User: What surface does this antibody Fv cover on its target, a DUF4259 domain-containing protein from Gammaproteobacteria?

Target: MGAWGIKTFENDDASDWVCELEDASGTSVIENAFEFEDDYIESPEGSEALAAAEVLLALKGKARDNLPEEVTNWVKSNKELDVTKLIPKAIDSVKKILSEDSELNELWEESDDFDSWFKDVAELVMALENS

Starting Fv: VH: EVQLQQSGAELVKPGASVKLSCTASGFSISVGSVHWVKQRPEQGLEWIGRIILAINLIKYDPKFQGKATITADTSSNTAYLQLSSLTSEDTAVYYCARRTKKAYWGQGTTLTVSS VL: DIVLTQSQKFMSTSVGDRVSVTCKASQNVGNRFAWYQQKPGQSPKALIYSASSRHSGVPDRFTGSGSGTDFTLTISNVQSEDLAEYFCQQRVNGIYTFGGGTKLEIK

Predicted complex (target, then binder):
Amino acid sequence: MGAWGIKTFENDDASDWVCELEDASGTSVIENAFEFEDDYIESPEGSEALAAAEVLLALKGKARDNLPEEVTNWVKSNKELDVTKLIPKAIDSVKKILSEDSELNELWEESDDFDSWFKDVAELVMALENS
Amino acid sequence: EVQLQQSGAELVKPGASVKLSCTASGFSISVGSVHWVKQRPEQGLEWIGRIILAINLIKYDPKFQGKATITADTSSNTAYLQLSSLTSEDTAVYYCARRTKKAYWGQGTTLTVSS
Amino acid sequence: DIVLTQSQKFMSTSVGDRVSVTCKASQNVGNRFAWYQQKPGQSPKALIYSASSRHSGVPDRFTGSGSGTDFTLTISNVQSEDLAEYFCQQRVNGIYTFGGGTKLEIK
Repeated sequence: MGAWGIKTFENDDASDWVCELEDASGTSVIENAFEFEDDYIESPEGSEALAAAEVLLALKGKARDNLPEEVTNWVKSNKELDVTKLIPKAIDSVKKILSEDSELNELWEESDDFDSWFKDVAELVMALENS
Repeated sequence: EVQLQQSGAELVKPGASVKLSCTASGFSISVGSVHWVKQRPEQGLEWIGRIILAINLIKYDPKFQGKATITADTSSNTAYLQLSSLTSEDTAVYYCARRTKKAYWGQGTTLTVSS
Repeated sequence: DIVLTQSQKFMSTSVGDRVSVTCKASQNVGNRFAWYQQKPGQSPKALIYSASSRHSGVPDRFTGSGSGTDFTLTISNVQSEDLAEYFCQQRVNGIYTFGGGTKLEIK
């Protein structure tokens, strides 16, 4: 799955999405990351949704550790964006990524690193809920 | 060592309720999902439902809605399956399972519903 | 509503043979499909996920194939320890269903 670690930005899909974020203005790239084609979330969509959720936290002043420099810089340049109404959809999306309706979850379930990945994403849900 | 240890065999009367347990060791019950599966002799496996405790998501197969209640308790690291209004159709072996690379299954609990 | 049919309830083979266990889904399940093995007196064990991927520790002689509605578990060079019941499973829409099982006997 083009990943070198369990953290949100430690994969090719998240890295590609960061390039999209850098080229965009407003919240549309973030909003689109939470729009899924069907009830089953494919792994690229899942990776993008996790990345967008991290950016939402950062915009709320609650960034988690290990954000890419590009994301940190983008957030500093865009901190006036009001993303409060996106938080509920981000929570729902990340919870769905932790379920059987997510290819990302199914792929990580087959690795030795599943527990670490699951805990990290579950912490992201909690951070969003407390933002 | 990862392990799912299930409670012992149960013999119960029709109309009663029973609560079966599944205790995890080597991992936290709040990581991933715990699934429950029913197996009747010569009838194969039936998925009952699962709980994702960390985010409080519980899902059932529609045919077990109202029959089964899945819960879990972080402090005892234990998932539970409660079955209500027992009939002879509920006589089965019940497994808990964790869906990971190694696919950990409990040893099964035999439930016999007999008058 | 997805029904998995394993039309052969019982199969008999010999050590060294090649055997195929089939499973048909009533609807397209894509590759959201798995195979399980249950040896006598034991809990089920996962063999194949995503239709064709082997779980860790599963011997190379177990091969899953198919997509959509028609799936096959092939066991080449059958060994005596392959005596088991084999179940297919689908997981579309987060509802898991199992086939009725195929009991493999080794002569």

Advisor: It covers acidic helices and loops, including target E100, D101, E106, E109, E110 and D115, beside a hydrophobic patch around L98, F114, F118 and V125. Numbering is sequential along each chain. Every structure and binding outcome here is predicted, and none is measured.

User: The first step combines VH G32V and R98S. G32 grazes target F114 and F118, and R98 forms a salt bridge with D115. Is the variant predicted to bind less well than the start?

Advisor: Yes, far less well. No reliable pose emerges. Crowding by valine or loss of the salt bridge could be responsible, and the start remains the running best.

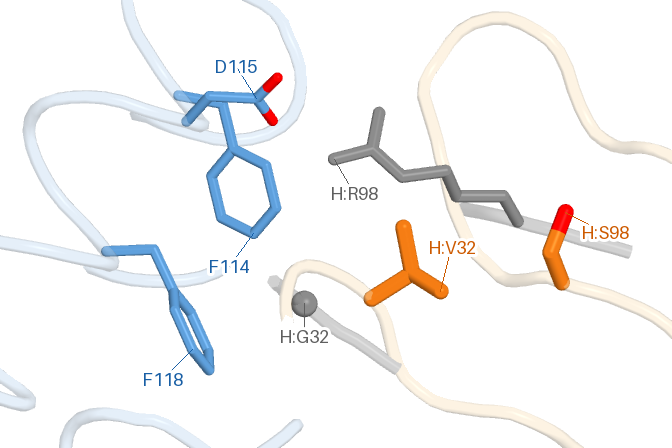
VH G32V and R98S by target F114, D115 and F118, with old side chains gray, new ones orange and target residues blue. These views use one predicted model apiece and draw its polar contacts as dashes; a bond that most other predictions lack is treated as absent in the text.

User: Next are VH L57M and VL R91S. L57 brushes target K95, while R91 lies against E106 in a salt bridge. Characterise the predicted outcome.

Advisor: Improved binding, so both carry forward. M57 rests against K95, and S91 has no lasting contact. Flexible methionine may fit the lysine's hydrocarbon stem better, though neither mutation is tested alone.

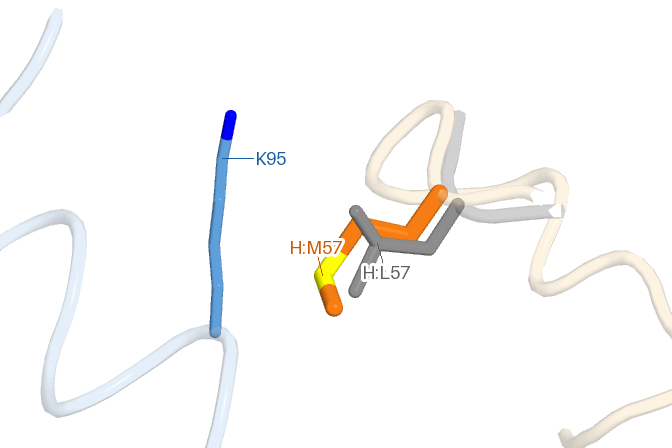
VH L57M by target K95.

User: I'm weighing VH G32E with R98K, replacing the glycine near target F114 and F118 and the arginine paired with D115. Is predicted binding better or worse?

Advisor: Far worse. The pose shifts: K98 pairs with target E109, E32 presses against that same acid, and VH V31 leaves D115 and K119. Charge repulsion and crowding are plausible causes.

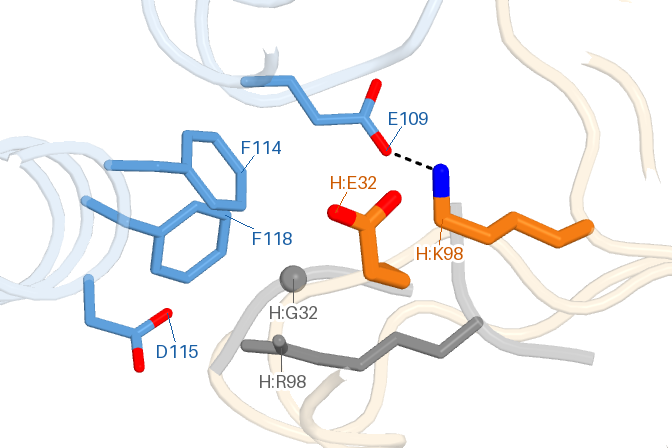
VH G32E and R98K by target E109, F114, D115 and F118.

User: Take VH I29V with K101L. I29 has no regular target contact. K101 bonds backbone to backbone with target E109, touches E110 and S111, and pairs with D112. Is the prediction stronger or weaker?

Advisor: Stronger, and both join the running best. Neither new residue holds a contact, but VH R99 trades target E106 for D115, F114 and the E109 backbone. The gain may come from this rearrangement of CDR-H3.

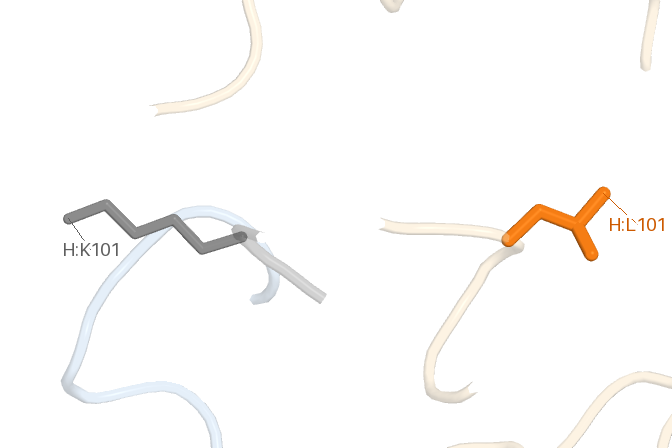
VH K101L, with the old binder laid onto the new pose and no target residue close enough to draw.

User: VL Y96 now sits against target E100. Is Y96N expected to bind less well than the running best?

Advisor: Yes, less well. N96 loses that contact, and links from VH T100 and K102 to target E109 and from VL R32 to D101 also go. The ring probably fills space that asparagine cannot.

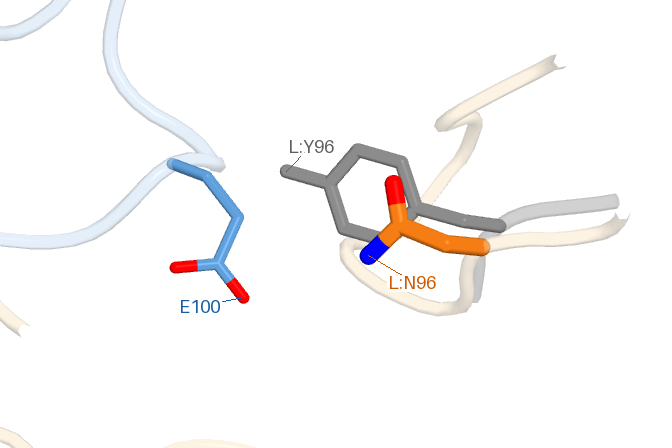
VL Y96N by target E100.

User: VL R32 touches target Y40 and pairs with D101, while framework VL Y49 lies against E106 and E110. What outcome is predicted for R32Q with Y49N?

Advisor: Impaired binding. Q32 keeps Y40 but lacks the salt bridge, N49 only skims the glutamates, and VH K102 loses E110. Lost charge and lost ring surface could both contribute.

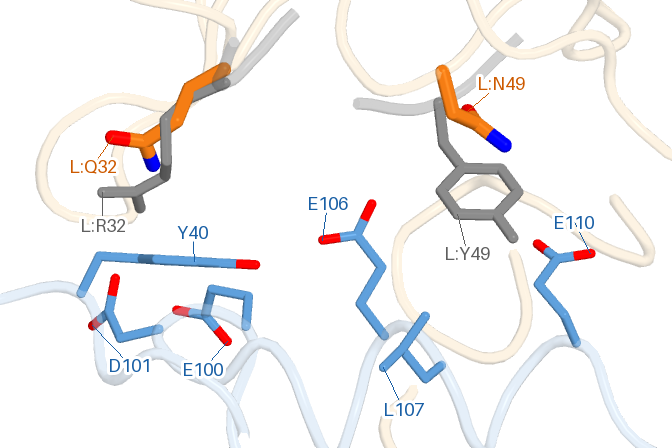
VL R32Q and Y49N by target Y40, D101, E106 and E110.

User: Suppose I order VL Y49L with G94D. Y49 covers target E106 and E110, and the G94 backbone hydrogen-bonds to D101. Should I expect better or worse binding?

Advisor: Far worse, by prediction. L49 loses contact, and D94 sits near target E100 and D101, which both lose their salt bridges to VH K59. Repulsion among the acids likely adds to the lost packing.

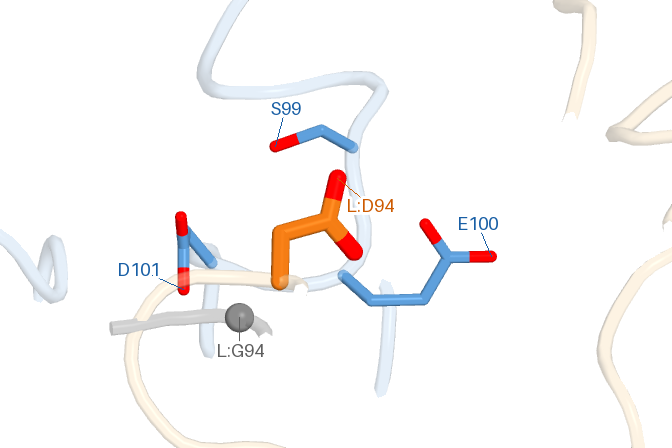
VL G94D by target S99, E100 and D101.

User: VH R50 pairs with target E100, and VL S50 lightly touches E106. Does VH R50P with VL S50G give a stronger or weaker predicted binder?

Advisor: A much weaker one. P50 touches E100 without balancing its charge, and G50 makes no contact. VH H35 gains a hydrogen bond to E100, but VH K59 lets go of it. Losing these salt bridges probably matters, and proline may also distort the strand.

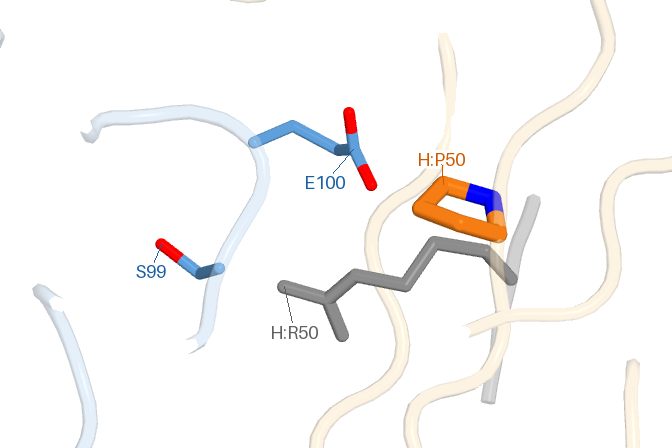
VH R50P by target S99 and E100.

User: Now VH R99V with VL G94A. R99 contacts target E109, F114 and D115, and the G94 backbone bonds to D101. Is modelled binding poorer than the running best's?

Advisor: Yes, much poorer. The pose moves, V99 just grazes E109, A94 meets E100, and VH K59 loses both acids. Valine lacks arginine's reach and charge, though position 94 may also have little room for a side chain.

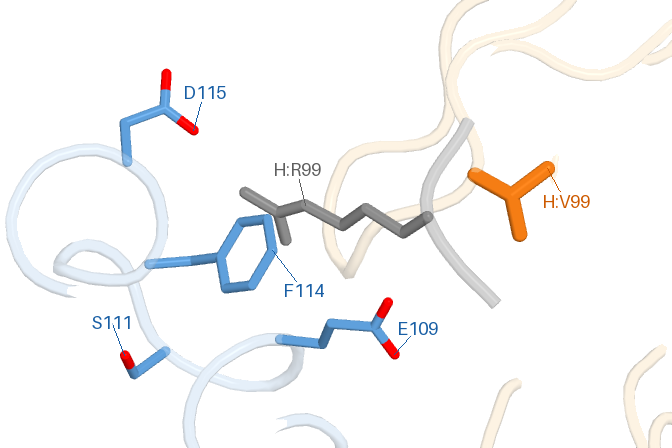
VH R99V by target E109, S111, F114 and D115.

User: Characterise the prediction for VH K59F with VL Y49T. K59 bridges target E100 and D101, and Y49 rests on E106 and E110.

Advisor: Severely impaired binding. Neither replacement keeps a contact, and new hydrogen bonds from VH S33 and H35 to E100 apparently fail to compensate. Phenylalanine cannot pair with acids, and threonine is probably too short.

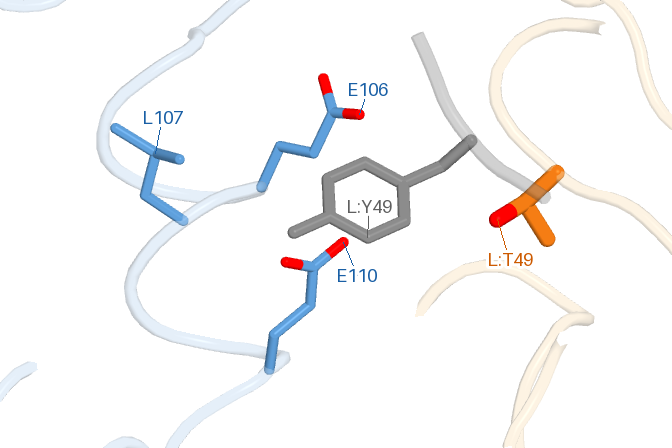
VL Y49T by target E106, L107 and E110.

User: I'm considering VH G32R with I52M. G32 skims target F114 and F118, and I52 nestles against S99 and F118. Is the prediction better or worse?

Advisor: Far worse, with no dependable pose to inspect. Valine, glutamate and arginine at VH 32 all accompany large drops, suggesting a lack of room, although each comes with a second mutation.

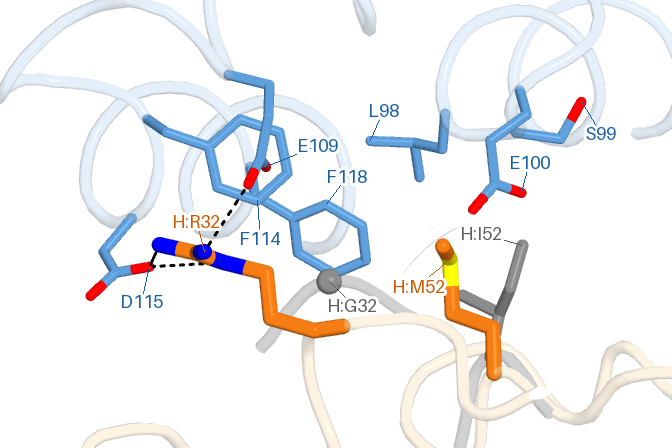
VH G32R and I52M by target S99, E100, F114 and F118.

User: VH K59 pairs with target E100 and D101, while VH T100 touches E100 and hydrogen-bonds to E109. Is K59Q with T100S a stronger or weaker binder in the model?

Advisor: A weaker one. Q59 holds neither acid, S100 hardly reaches E109, and VH I55, M57 and R99 lose contacts too. The lysine's charge and the threonine's methyl group may both help seat the loops.

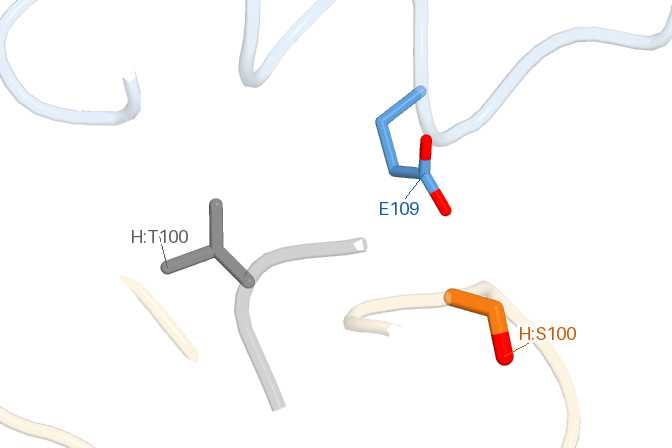
VH T100S by target E109, with the old binder laid onto the new pose.

User: VH K102 lies against target E109 and forms salt bridges with it and E110. Is K102L predicted to bind less well?

Advisor: No, it binds better in the prediction and becomes the running best. L102 has no persistent contact, but VH T100 gains a hydrogen bond to target N105, and VH L101 now meets E106 and bonds to E109 through its backbone. Removing the lysine may let the loop settle more closely.

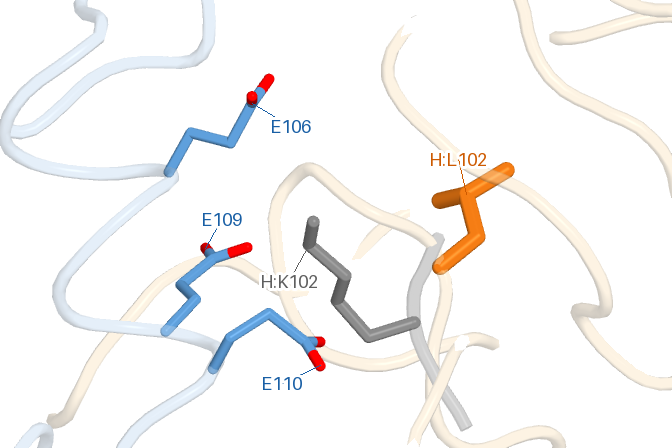
VH K102L by target E106, E109 and E110.

User: VL S50 now hydrogen-bonds to target E106, and VL Y96 leans on E100. How does S50A with Y96F fare in the prediction?

Advisor: Binding is essentially unchanged, so the running best stays. A50 only brushes E106, while F96 keeps the E100 contact. Together with Y96N, this suggests that the ring matters more than its hydroxyl.

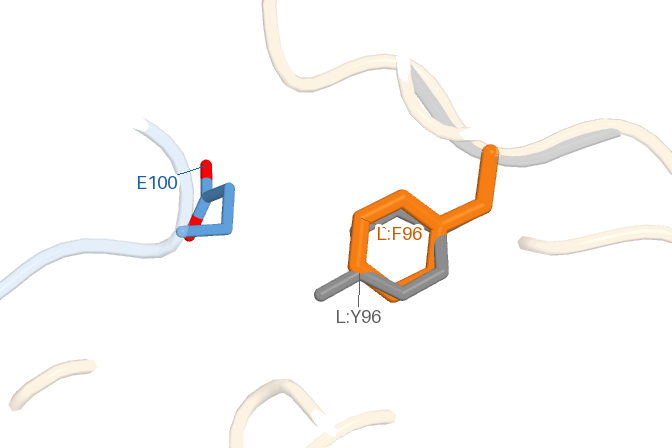
VL Y96F by target E100.

User: VH L101 touches target E106 and E110, and its backbone bonds to E109. If I order L101S, is predicted binding better or worse?

Advisor: Neither, it's about the same, and leucine stays. S101 keeps the backbone bond and adds a side-chain hydrogen bond to E109, perhaps offsetting the lost packing and VH K59's lost salt bridge to D101.

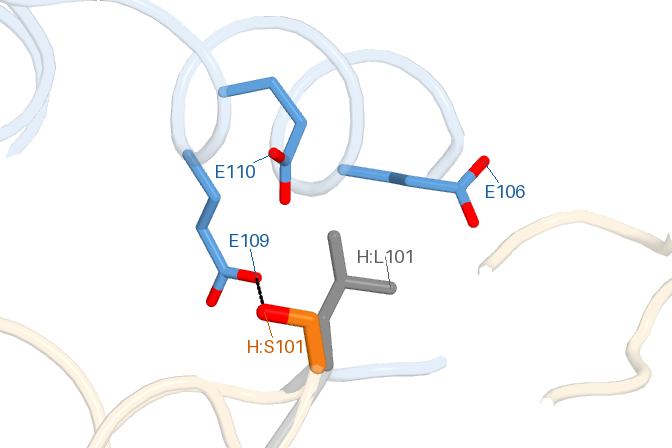
VH L101S by target E106, E109 and E110.

User: Which design comes out best overall?

Advisor: The one carrying VH I29V, L57M, K101L and K102L with VL R91S. It is predicted to bind far better than the start, with a confidently modelled interface.

Final Fv: VH: EVQLQQSGAELVKPGASVKLSCTASGFSVSVGSVHWVKQRPEQGLEWIGRIILAINMIKYDPKFQGKATITADTSSNTAYLQLSSLTSEDTAVYYCARRTLLAYWGQGTTLTVSS VL: DIVLTQSQKFMSTSVGDRVSVTCKASQNVGNRFAWYQQKPGQSPKALIYSASSRHSGVPDRFTGSGSGTDFTLTISNVQSEDLAEYFCQQSVNGIYTFGGGTKLEIK

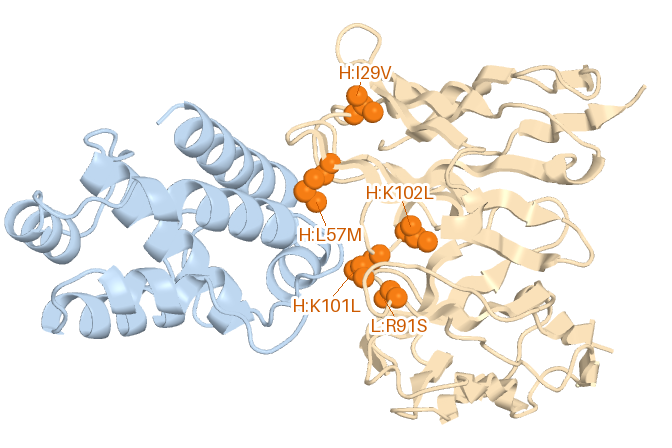
The final complex, with the target pale blue, the binder pale orange and side chains that differ from the start as orange spheres.

User: What does this target want from a binder?

Advisor: The predictions favor positive charge at particular sites: VH R50 and K59 and VL R32 at target E100 and D101, and VH R98 and R99 at D115. Charge is not needed everywhere, since the best design sheds three basic residues.

They favor nonpolar VH V31, I52, A54 and I55 over the patch around target F118, L98 and V125, with VH M57 against K95. Aromatic rings suit VL 49, across E106 and E110, and VL 96, against E100. VH T100 supplies hydrogen bonds to N105 and E109, VH 101 accepts leucine or serine, and VH 102 does better with leucine than lysine.

They disfavor replacing the glycines at VH 32 and VL 94, placing acids beside the target's acids, and removing the anchoring charges or rings. Most of these preferences rest on paired mutations or modelled contacts alone, so the single changes at VL 96, VH 101 and VH 102 give the clearest evidence.